# Fitting a helical minibinder to a Flavobacterium Hpt domain-containing protein

A lone cysteine lies among the leucines and alanines of one helix in our target, an Hpt domain-containing protein from an unclassified Flavobacterium. It belongs to a long, mostly helical site, across which an 82-residue minibinder lays two helices. All structures and effects on binding described here come from computation rather than measurement.

Target sequence: MAKKNTAEQLKEVREGVNENQKALEKCHNDLKIANKKVDKSIVDKEKVSIALKSDLEEMMFTISHRVRSSVANILAISTLINEDDTIEADELKEMINIIFTSAESLNKATEELSKFIRNRKNKLQPK

Starting binder: MSEKSKEIKERIKKIEELLKKIKSHEDEMEEWIEEMEKIVESDEDIFFLRQLNEIIDMEKIFVKIIEILLKQLKEILKRESR

In silico complex, binder last:
Amino acid sequence: MAKKNTAEQLKEVREGVNENQKALEKCHNDLKIANKKVDKSIVDKEKVSIALKSDLEEMMFTISHRVRSSVANILAISTLINEDDTIEADELKEMINIIFTSAESLNKATEELSKFIRNRKNKLQPK
Amino acid sequence: MSEKSKEIKERIKKIEELLKKIKSHEDEMEEWIEEMEKIVESDEDIFFLRQLNEIIDMEKIFVKIIEILLKQLKEILKRESR
């Protein structure tokens, strides 16, 4: 038994998706500001003379790049969800794979950064 | 529930596990930064800690974006359960 007709169900989903899409747009703008800060930090590299600076720049570039290259795909997924009344299983699987690949890539970069920090902590501790 | 729907829900769960791992690494790195802020004196080390905080902030925003999308996908899966 349908408690609501299809048009009413679609309207409710679209309203929820619209709210989420507004939140994503805000996060996207926040991310643009954060990316500019990271880019400025990389440009200011001559003020920092740390033996590990090139490794840090590579990690910052890697994380920034993975986030930036994934954002367009992720926003496209949100748009498809908002516009598509019916998402087929193959389309949903493709969306999930893109998100999984992005999360897996970020996790790998974050693990590498965490290990880098642990190694620096060990070298800085007094003997 | 179809086998493909079950597979998709399992993949979402794996994504959520990855996000938990990322957040755990973020927490560990933030604790290290807090400890280092108490003892570093050189401008170079202070700048280094600031750069790490900026990277962590970017990761948190990206994690939030993924969480919002997963919420949307879960709603789609509920809709298909009719």
């Amino acid at each position: 038994m349908a408690k609501k007709n299809t048009a009413e169900q679609l309207k409710e989903v679209r309203e929820g998706v619209n709210e989420n899409q507004k939140a994503l747009e805000k996060c996207h703008n926040d991310l643009k500001i954060a990316n500019k800060k990271v880019d400025k930090s990389i440009v200011d590299k001559e003020k920092v003379s740390i033996a590990l600076k090139s490794d840090l720049e590579e990690m910052m570039f890697t994380i920034s790049h993975r986030v930036r290259s994934s954002v367009a795909n992720i926003l496209a997924i949100s748009t498809l969800i908002n516009e598509d009344d019916t998402i087929e299983a193959d389309e949903l699987k493709e969306m999930i794979n893109i998100i999984f690949t992005s999360a897996e890539s970020l996790n790998k970069a974050t693990e590498e950064l965490s290990k880098f920090i642990r190694n620096r902590k060990n070298k800085l501790q007094p003997k | 529930m179809s086998e493909k729907s079950k597979e998709i829900k399992e993949r979402i769960k794996k994504i959520e596990e990855l996000l938990k791992k990322i957040k755990s690494h973020e927490d560990e790195m933030e604790e290290w930064i807090e400890e280092m802020e108490k003892i570093v004196e050189s401008d170079e080390d202070i700048f280094f800690l600031r750069q790490l905080n900026e990277i962590i902030d970017m990761e948190k925003i990206f994690v939030k974006i993924i969480e919002i999308l997963l919420k949307q996908l879960k709603e789609i899966l509920k809709r298909e359960s009719r």

Substitutions are always in the binder. Each mutant is built on the running best and compared with it, beginning with the starting design.

## Met29Gln

Met29Gln leaves the modelled interface about level, so the starting design stays. Methionine, in the first helix, rests against target Leu113, Ser114 and Ile117. Glutamine keeps these partners and adds hydrogen bonds to Ser114 and the backbone of target Thr110. The new bonds may merely repay the cost of taking an amide out of water.

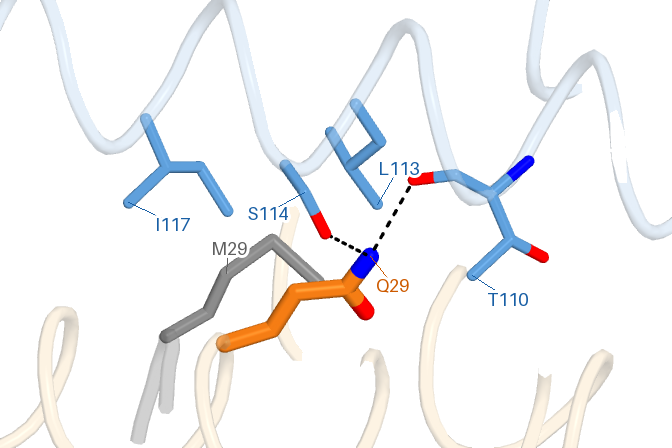
Met29Gln with target Thr110, Leu113, Ser114 and Ile117; close-ups show old side chains in gray, new ones in orange and target residues in blue. These views use one predicted model apiece and draw its polar contacts as dashes; some don't hold up in repeat predictions, and the text doesn't count them.

## Arg11Ile

With Arg11Ile, the modelled interface is essentially unchanged, and the substitution is dropped. Both side chains lie against target Ile96 and Phe100. This suggests that arginine serves here mainly through its hydrocarbon stem, which isoleucine can replace.

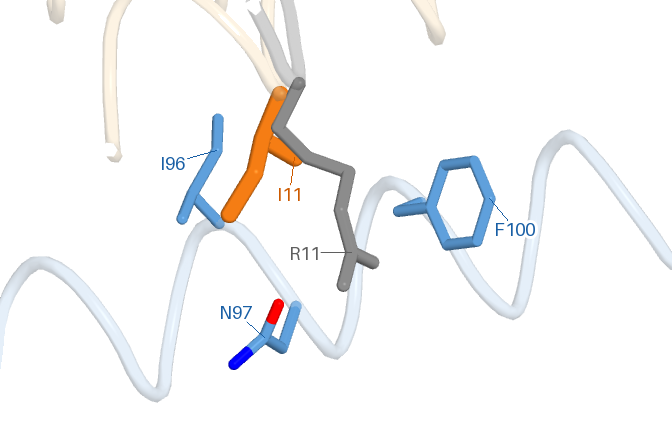
Arg11Ile beside target Ile96, Asn97 and Phe100.

## Gln72Leu

The modelled interface holds steady under Gln72Leu, which is not kept. Glutamine, late in the second helix, touches target Asn20 and Ile81. Leucine also reaches target Val17, but an added nonpolar contact evidently need not bring a gain.

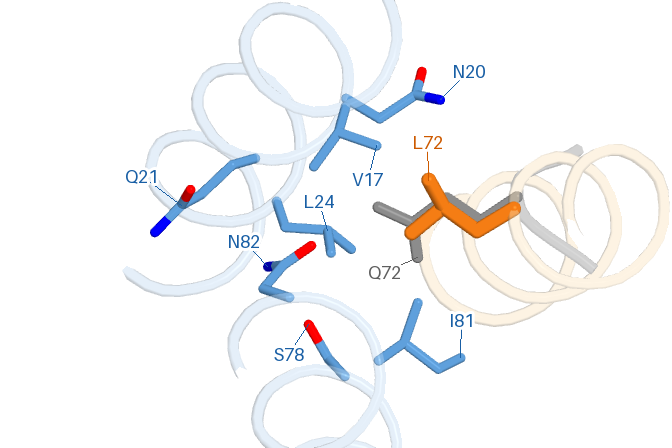
Gln72Leu with target residues including Val17, Asn20 and Ile81.

## Arg11Lys, Lys21Tyr, Ile65Val and Ile68Val

When Arg11Lys, Lys21Tyr, Ile65Val and Ile68Val come together, the modelled interface deteriorates, and all are discarded. Lys11 keeps arginine's partners, while Tyr21 settles against target Asn107, which lysine only grazed. In the second helix, Val65 stays on target Cys27 but trades Leu24 for Leu31, and Val68 loses target Asn20. Shortening neighbouring isoleucines may loosen the packing, though no single substitution can be blamed.

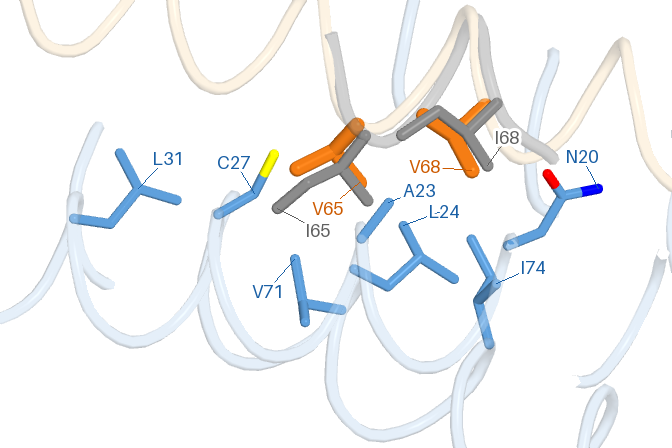
Ile65Val and Ile68Val facing target Asn20, Ala23, Leu24, Cys27 and Leu31.

## Ile39Met

Ile39Met improves the modelled interface and becomes the running best. Isoleucine, at the end of the first helix, has no lasting contact with the target. Methionine reaches target Leu124 and Gln125, and binder Glu35 now packs against target Lys121. The longer, flexible side chain probably extends the interface onto surface that isoleucine cannot reach.

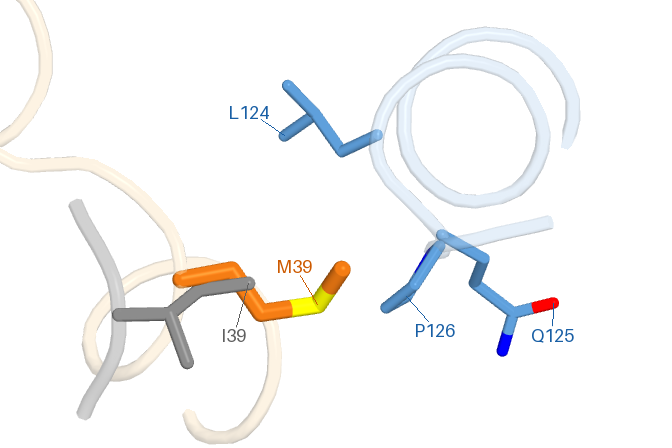
Ile39Met near target Leu124, Gln125 and Pro126.

## His25Lys

His25Lys makes no appreciable difference to the modelled interface, so the running best stands. Histidine, midway along the first helix, touches target Thr110 and Ser114; lysine touches only Thr110. Elsewhere, binder Leu69 and Leu77 pick up target Ile77 and Leu92, respectively. The histidine ring appears dispensable.

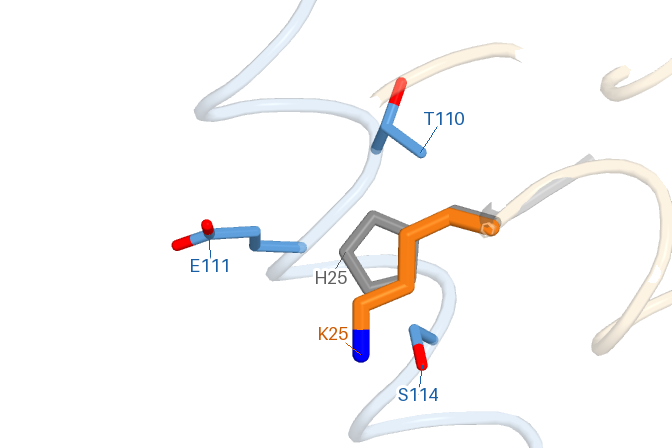
His25Lys opposite target Thr110, Glu111 and Ser114.

## Ile15Leu, Leu18Lys, Gln51Leu and Phe62Ile

Under Ile15Leu, Leu18Lys, Gln51Leu and Phe62Ile, the modelled interface deteriorates sharply, and the mutant is set aside. Leu15 retains target Ile99 and Phe100. Lys18 forms a salt bridge with target Glu104 but gives up leucine's packing on Phe100 and Asn107. Leu51 cannot make glutamine's hydrogen bond to the backbone of target Ser41.

In the middle of the second helix, Phe62 spans target Val67, Ser70, Val71, Ile74, Ser102 and Leu106. Isoleucine gains Leu31 but loses Ser70, Ile74 and Ser102. An underfilled pocket, a charge on a nonpolar patch and a missing hydrogen bond are all plausible causes, and this mutant cannot separate them.

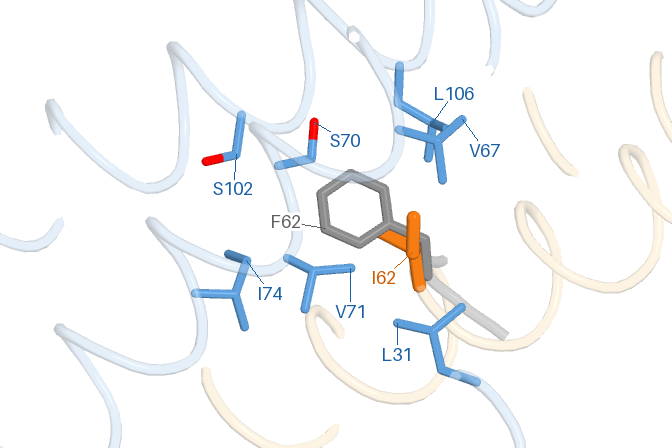
Phe62Ile among target Leu31, Val67, Ser70, Val71, Ile74, Ser102 and Leu106.

## Gln72Ala

After Gln72Ala, the modelled interface is much as before, and glutamine stays. Its contact with target Asn20 gives way to one between alanine and target Val13, while binder Lys4 loses its salt bridge to target Asp90. With both leucine and alanine tolerated, position 72 seems to carry little weight.

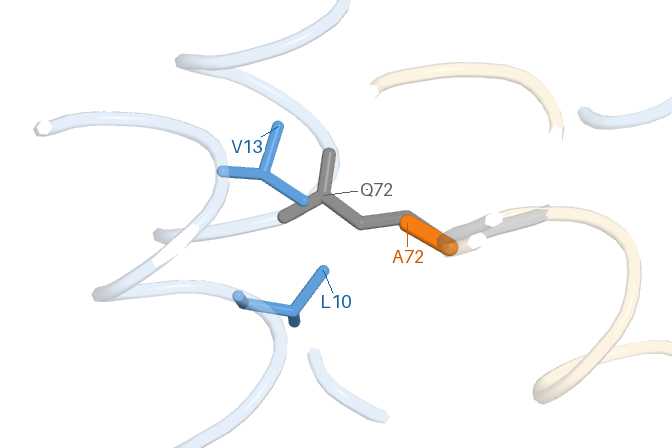
Gln72Ala with target Leu10 and Val13, the old binder overlaid on the new pose.

## Ile22Val, Met58Phe, Ile65Val and Leu73Lys

Combining Ile22Val, Met58Phe, Ile65Val and Leu73Lys leaves the modelled interface on a par with the running best, which is retained. Val22 adds target Thr110 to Leu106 and Asn107. Phe58 gains target Val71 but loses methionine's contacts with Val38 and Ser64, and Val65 again trades target Leu24 for Leu31. Lys73 keeps target Ile81, Leu92 and Ile96 and adds Met95, presumably using its hydrocarbon stem. Gains may mask losses, but Ile65Val is evidently tolerable in some combinations.

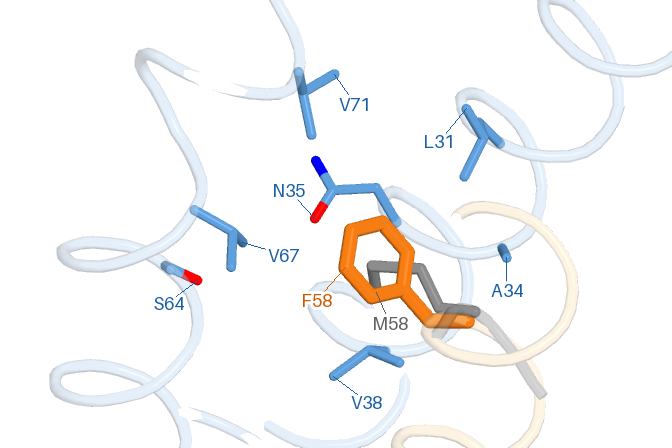
Met58Phe among target Leu31, Ala34, Val38, Ser64, Val67 and Val71.

## Arg11Thr and Gln72Ala

The pair Arg11Thr and Gln72Ala has little effect on the modelled interface and is not adopted. Threonine loses the hydrogen bond that arginine makes to target Asn97 in the running best, yet still touches Ile96 and Phe100. Ala72 has no persistent partner this time. Modest nonpolar contact seems sufficient at position 11.

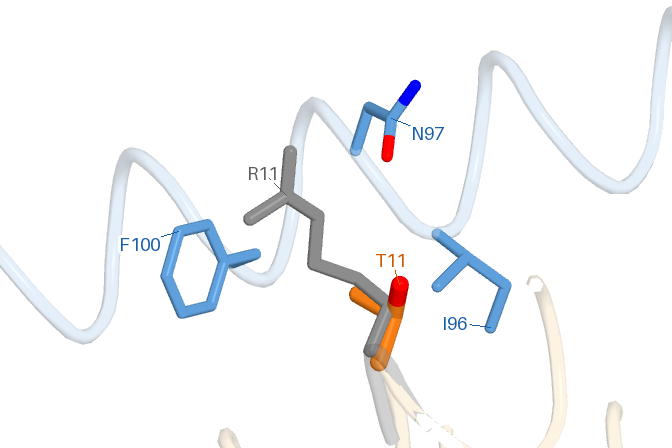
Arg11Thr beside target Ile96, Asn97 and Phe100.

## Lys21Glu, Asp45Gly, Phe48Leu and Gln51Phe

With Lys21Glu, Asp45Gly, Phe48Leu and Gln51Phe, the modelled interface deteriorates, so none is carried forward. Glu21 gains a hydrogen bond to target Asn107. At the start of the second helix, Gly45 loses aspartate's faint contact with target Ser49, and Leu48 touches target Leu124 instead of phenylalanine's partners, Leu56 and Phe116. Phe51 keeps target Met60 but loses the bond to the Ser41 backbone.

Both mutants that replace Gln51 lose this bond and fare worse, which hints that it matters. Each carries other changes, however, and here glycine could also destabilize the helix.

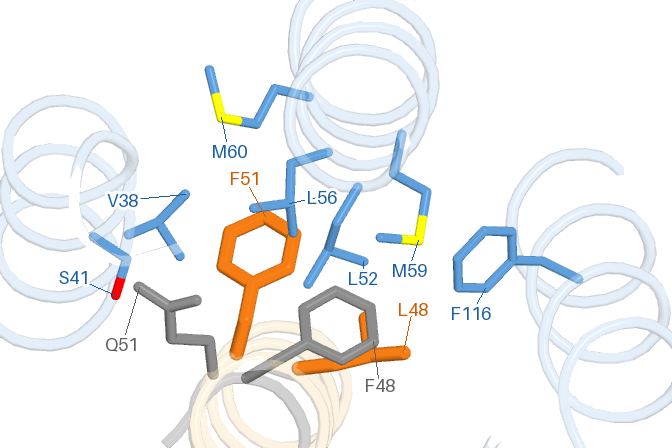
Phe48Leu and Gln51Phe near target Ser41, Leu56, Met60 and Phe116.

## Leu69Tyr and Leu77Val

Leu69Tyr with Leu77Val neither helps nor harms the modelled interface appreciably, and both leucines stay. Tyrosine meets the same target residues as Leu69, Ile74 and Ser78, so its larger ring finds no new partner. Val77, further along the second helix, firms up a marginal contact with target Leu92 to no evident benefit.

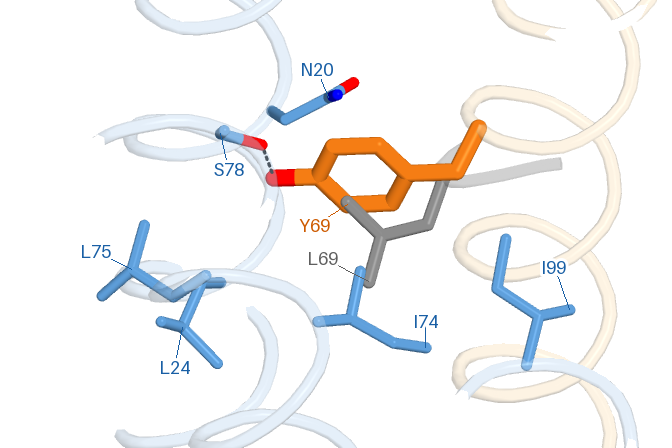
Leu69Tyr with target residues including Ile74, Ser78 and Ile99.

## Glu59Leu

The modelled interface stays level with Glu59Leu, which is not kept. Glutamate, in the second helix, lies against target Leu106 and hydrogen-bonds to target Thr110. Leucine packs against both, suggesting that the bond is either minor or replaceable by nonpolar contact.

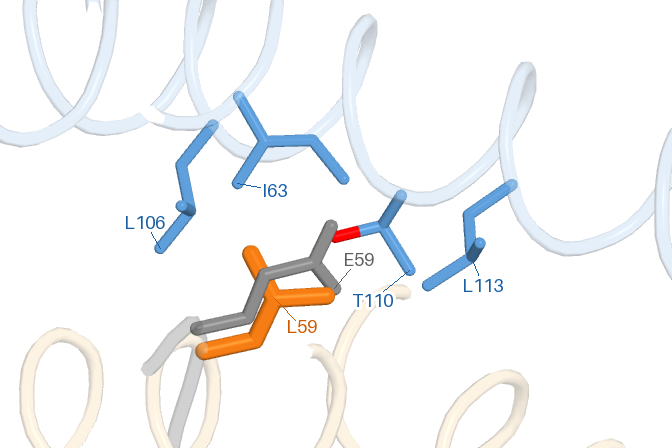
Glu59Leu facing target Ile63, Leu106, Thr110 and Leu113.

## His25Lys and Leu69Ile

Pairing His25Lys with Leu69Ile improves the modelled interface, giving a new running best that also carries Met39. Lys25 again keeps target Thr110 and loses Ser114. Ile69 retains leucine's partners, target Ile74 and Ser78, and adds Ile77 and Ile99.

Because His25Lys alone is neutral on the same background, Leu69Ile is the likely source of the gain, by itself or in concert with the lysine. Branching near the backbone may fit this isoleucine-rich patch better than leucine or tyrosine does. Leucine also reaches these residues in some models, so the contacts are only a partial explanation.

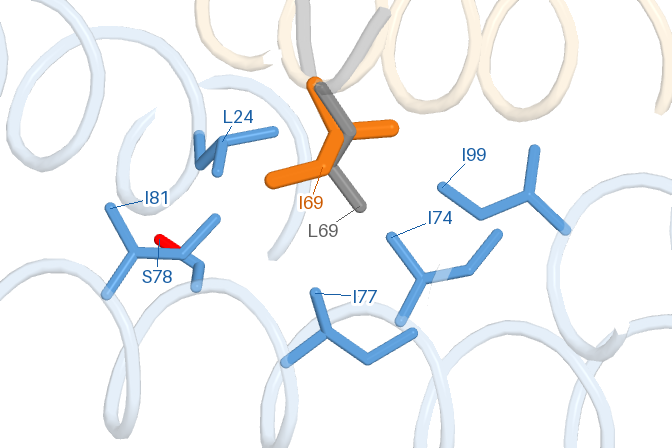
Leu69Ile among target Ile74, Ile77, Ser78 and Ile99.

## Glu59Pro and Arg79Glu

Glu59Pro and Arg79Glu leave the modelled interface roughly where it was, and neither is kept. Proline gives up target Thr110, hydrogen bond included, and touches Ile63 and Leu106. Neither residue at position 79 holds a steady contact. The Thr110 bond again looks dispensable, although proline usually strains a helix and the prediction may understate that cost.

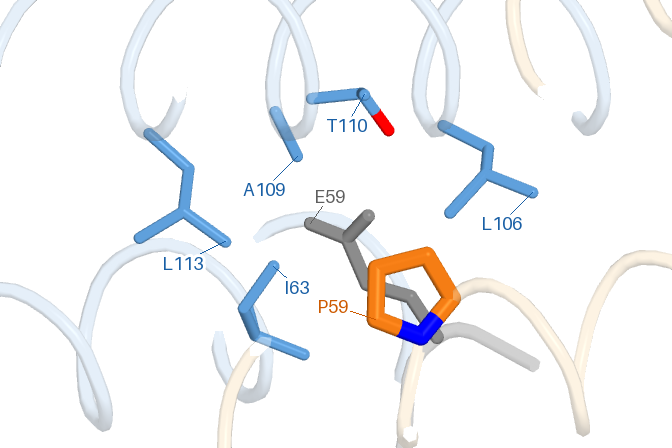
Glu59Pro beside target Ile63, Leu106 and Thr110.

## Met1Ser, Lys4Thr, Ile55Met and Glu80Leu

With Met1Ser, Lys4Thr, Ile55Met and Glu80Leu, the modelled interface improves, and all are carried forward. Ser1 loses methionine's slight contact with target Ala89, while Thr4 packs on Ala89 in place of lysine's salt bridge to target Asp90. Met55 has the same partners as isoleucine: target Met60, Ile63 and Leu113.

At the end of the second helix, Glu80 only brushes target Ile87, whereas leucine lies against Glu88, Ala89 and Leu92. Binder Ile76 also gains target Ile87 and Leu92. Better nonpolar coverage of this acidic loop and the adjoining helix is a plausible explanation, but no substitution is tested alone.

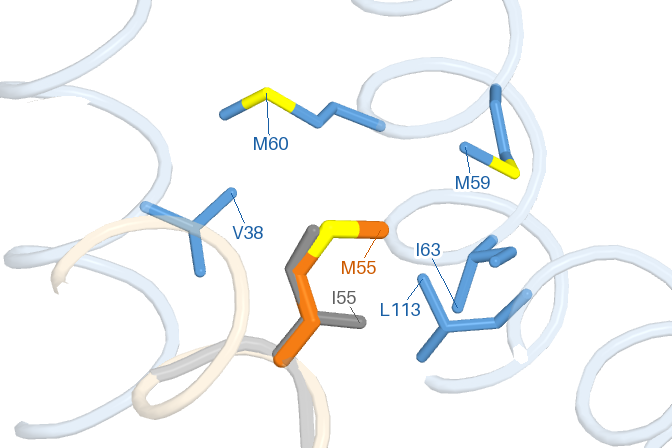
Ile55Met among target Val38, Met59, Met60, Ile63 and Leu113.

## The final design

That last mutant is the best overall. It carries Met1Ser, Lys4Thr, His25Lys, Ile39Met, Ile55Met, Leu69Ile and Glu80Leu, and its modelled interface is confidently predicted and greatly improved over the start.

Final binder: SSETSKEIKERIKKIEELLKKIKSKEDEMEEWIEEMEKMVESDEDIFFLRQLNEMIDMEKIFVKIIEIILKQLKEILKRLSR

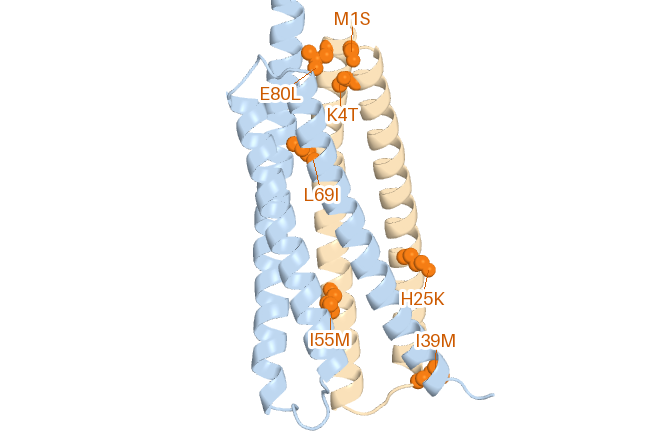
The final complex, with the target in pale blue, the binder in pale orange and side chains that differ from the start as orange spheres.

## What this target wants from a binder

The predictions favor a long nonpolar face across both binder helices. On the first, Ile15 and Leu18 cover target Phe100, and Trp32 lies against target Ile117. On the second, Phe48 meets target Leu56, Phe62 fills the pocket around target Val67, Ile74 and Leu106, and Ile65 and Ile68 cover target Leu24. These roles are inferred from contacts and combined substitutions.

The best-supported predicted gains come from a long, flexible side chain at binder position 39, reaching target Leu124, and from isoleucine at 69. Leucine at 80 is favored as part of a group. Binder positions 11, 25, 29, 59 and 72 tolerate the single substitutions tried, and neither extra hydrogen bonds at 29 nor extra nonpolar contact at 72 brings a predicted benefit.

The models argue against combinations that shrink Phe48 or Phe62, put a charge at 18, shorten both Ile65 and Ile68, or remove Gln51's hydrogen bond to target Ser41. They favor keeping that central packing intact while extending nonpolar contact at the ends of the site.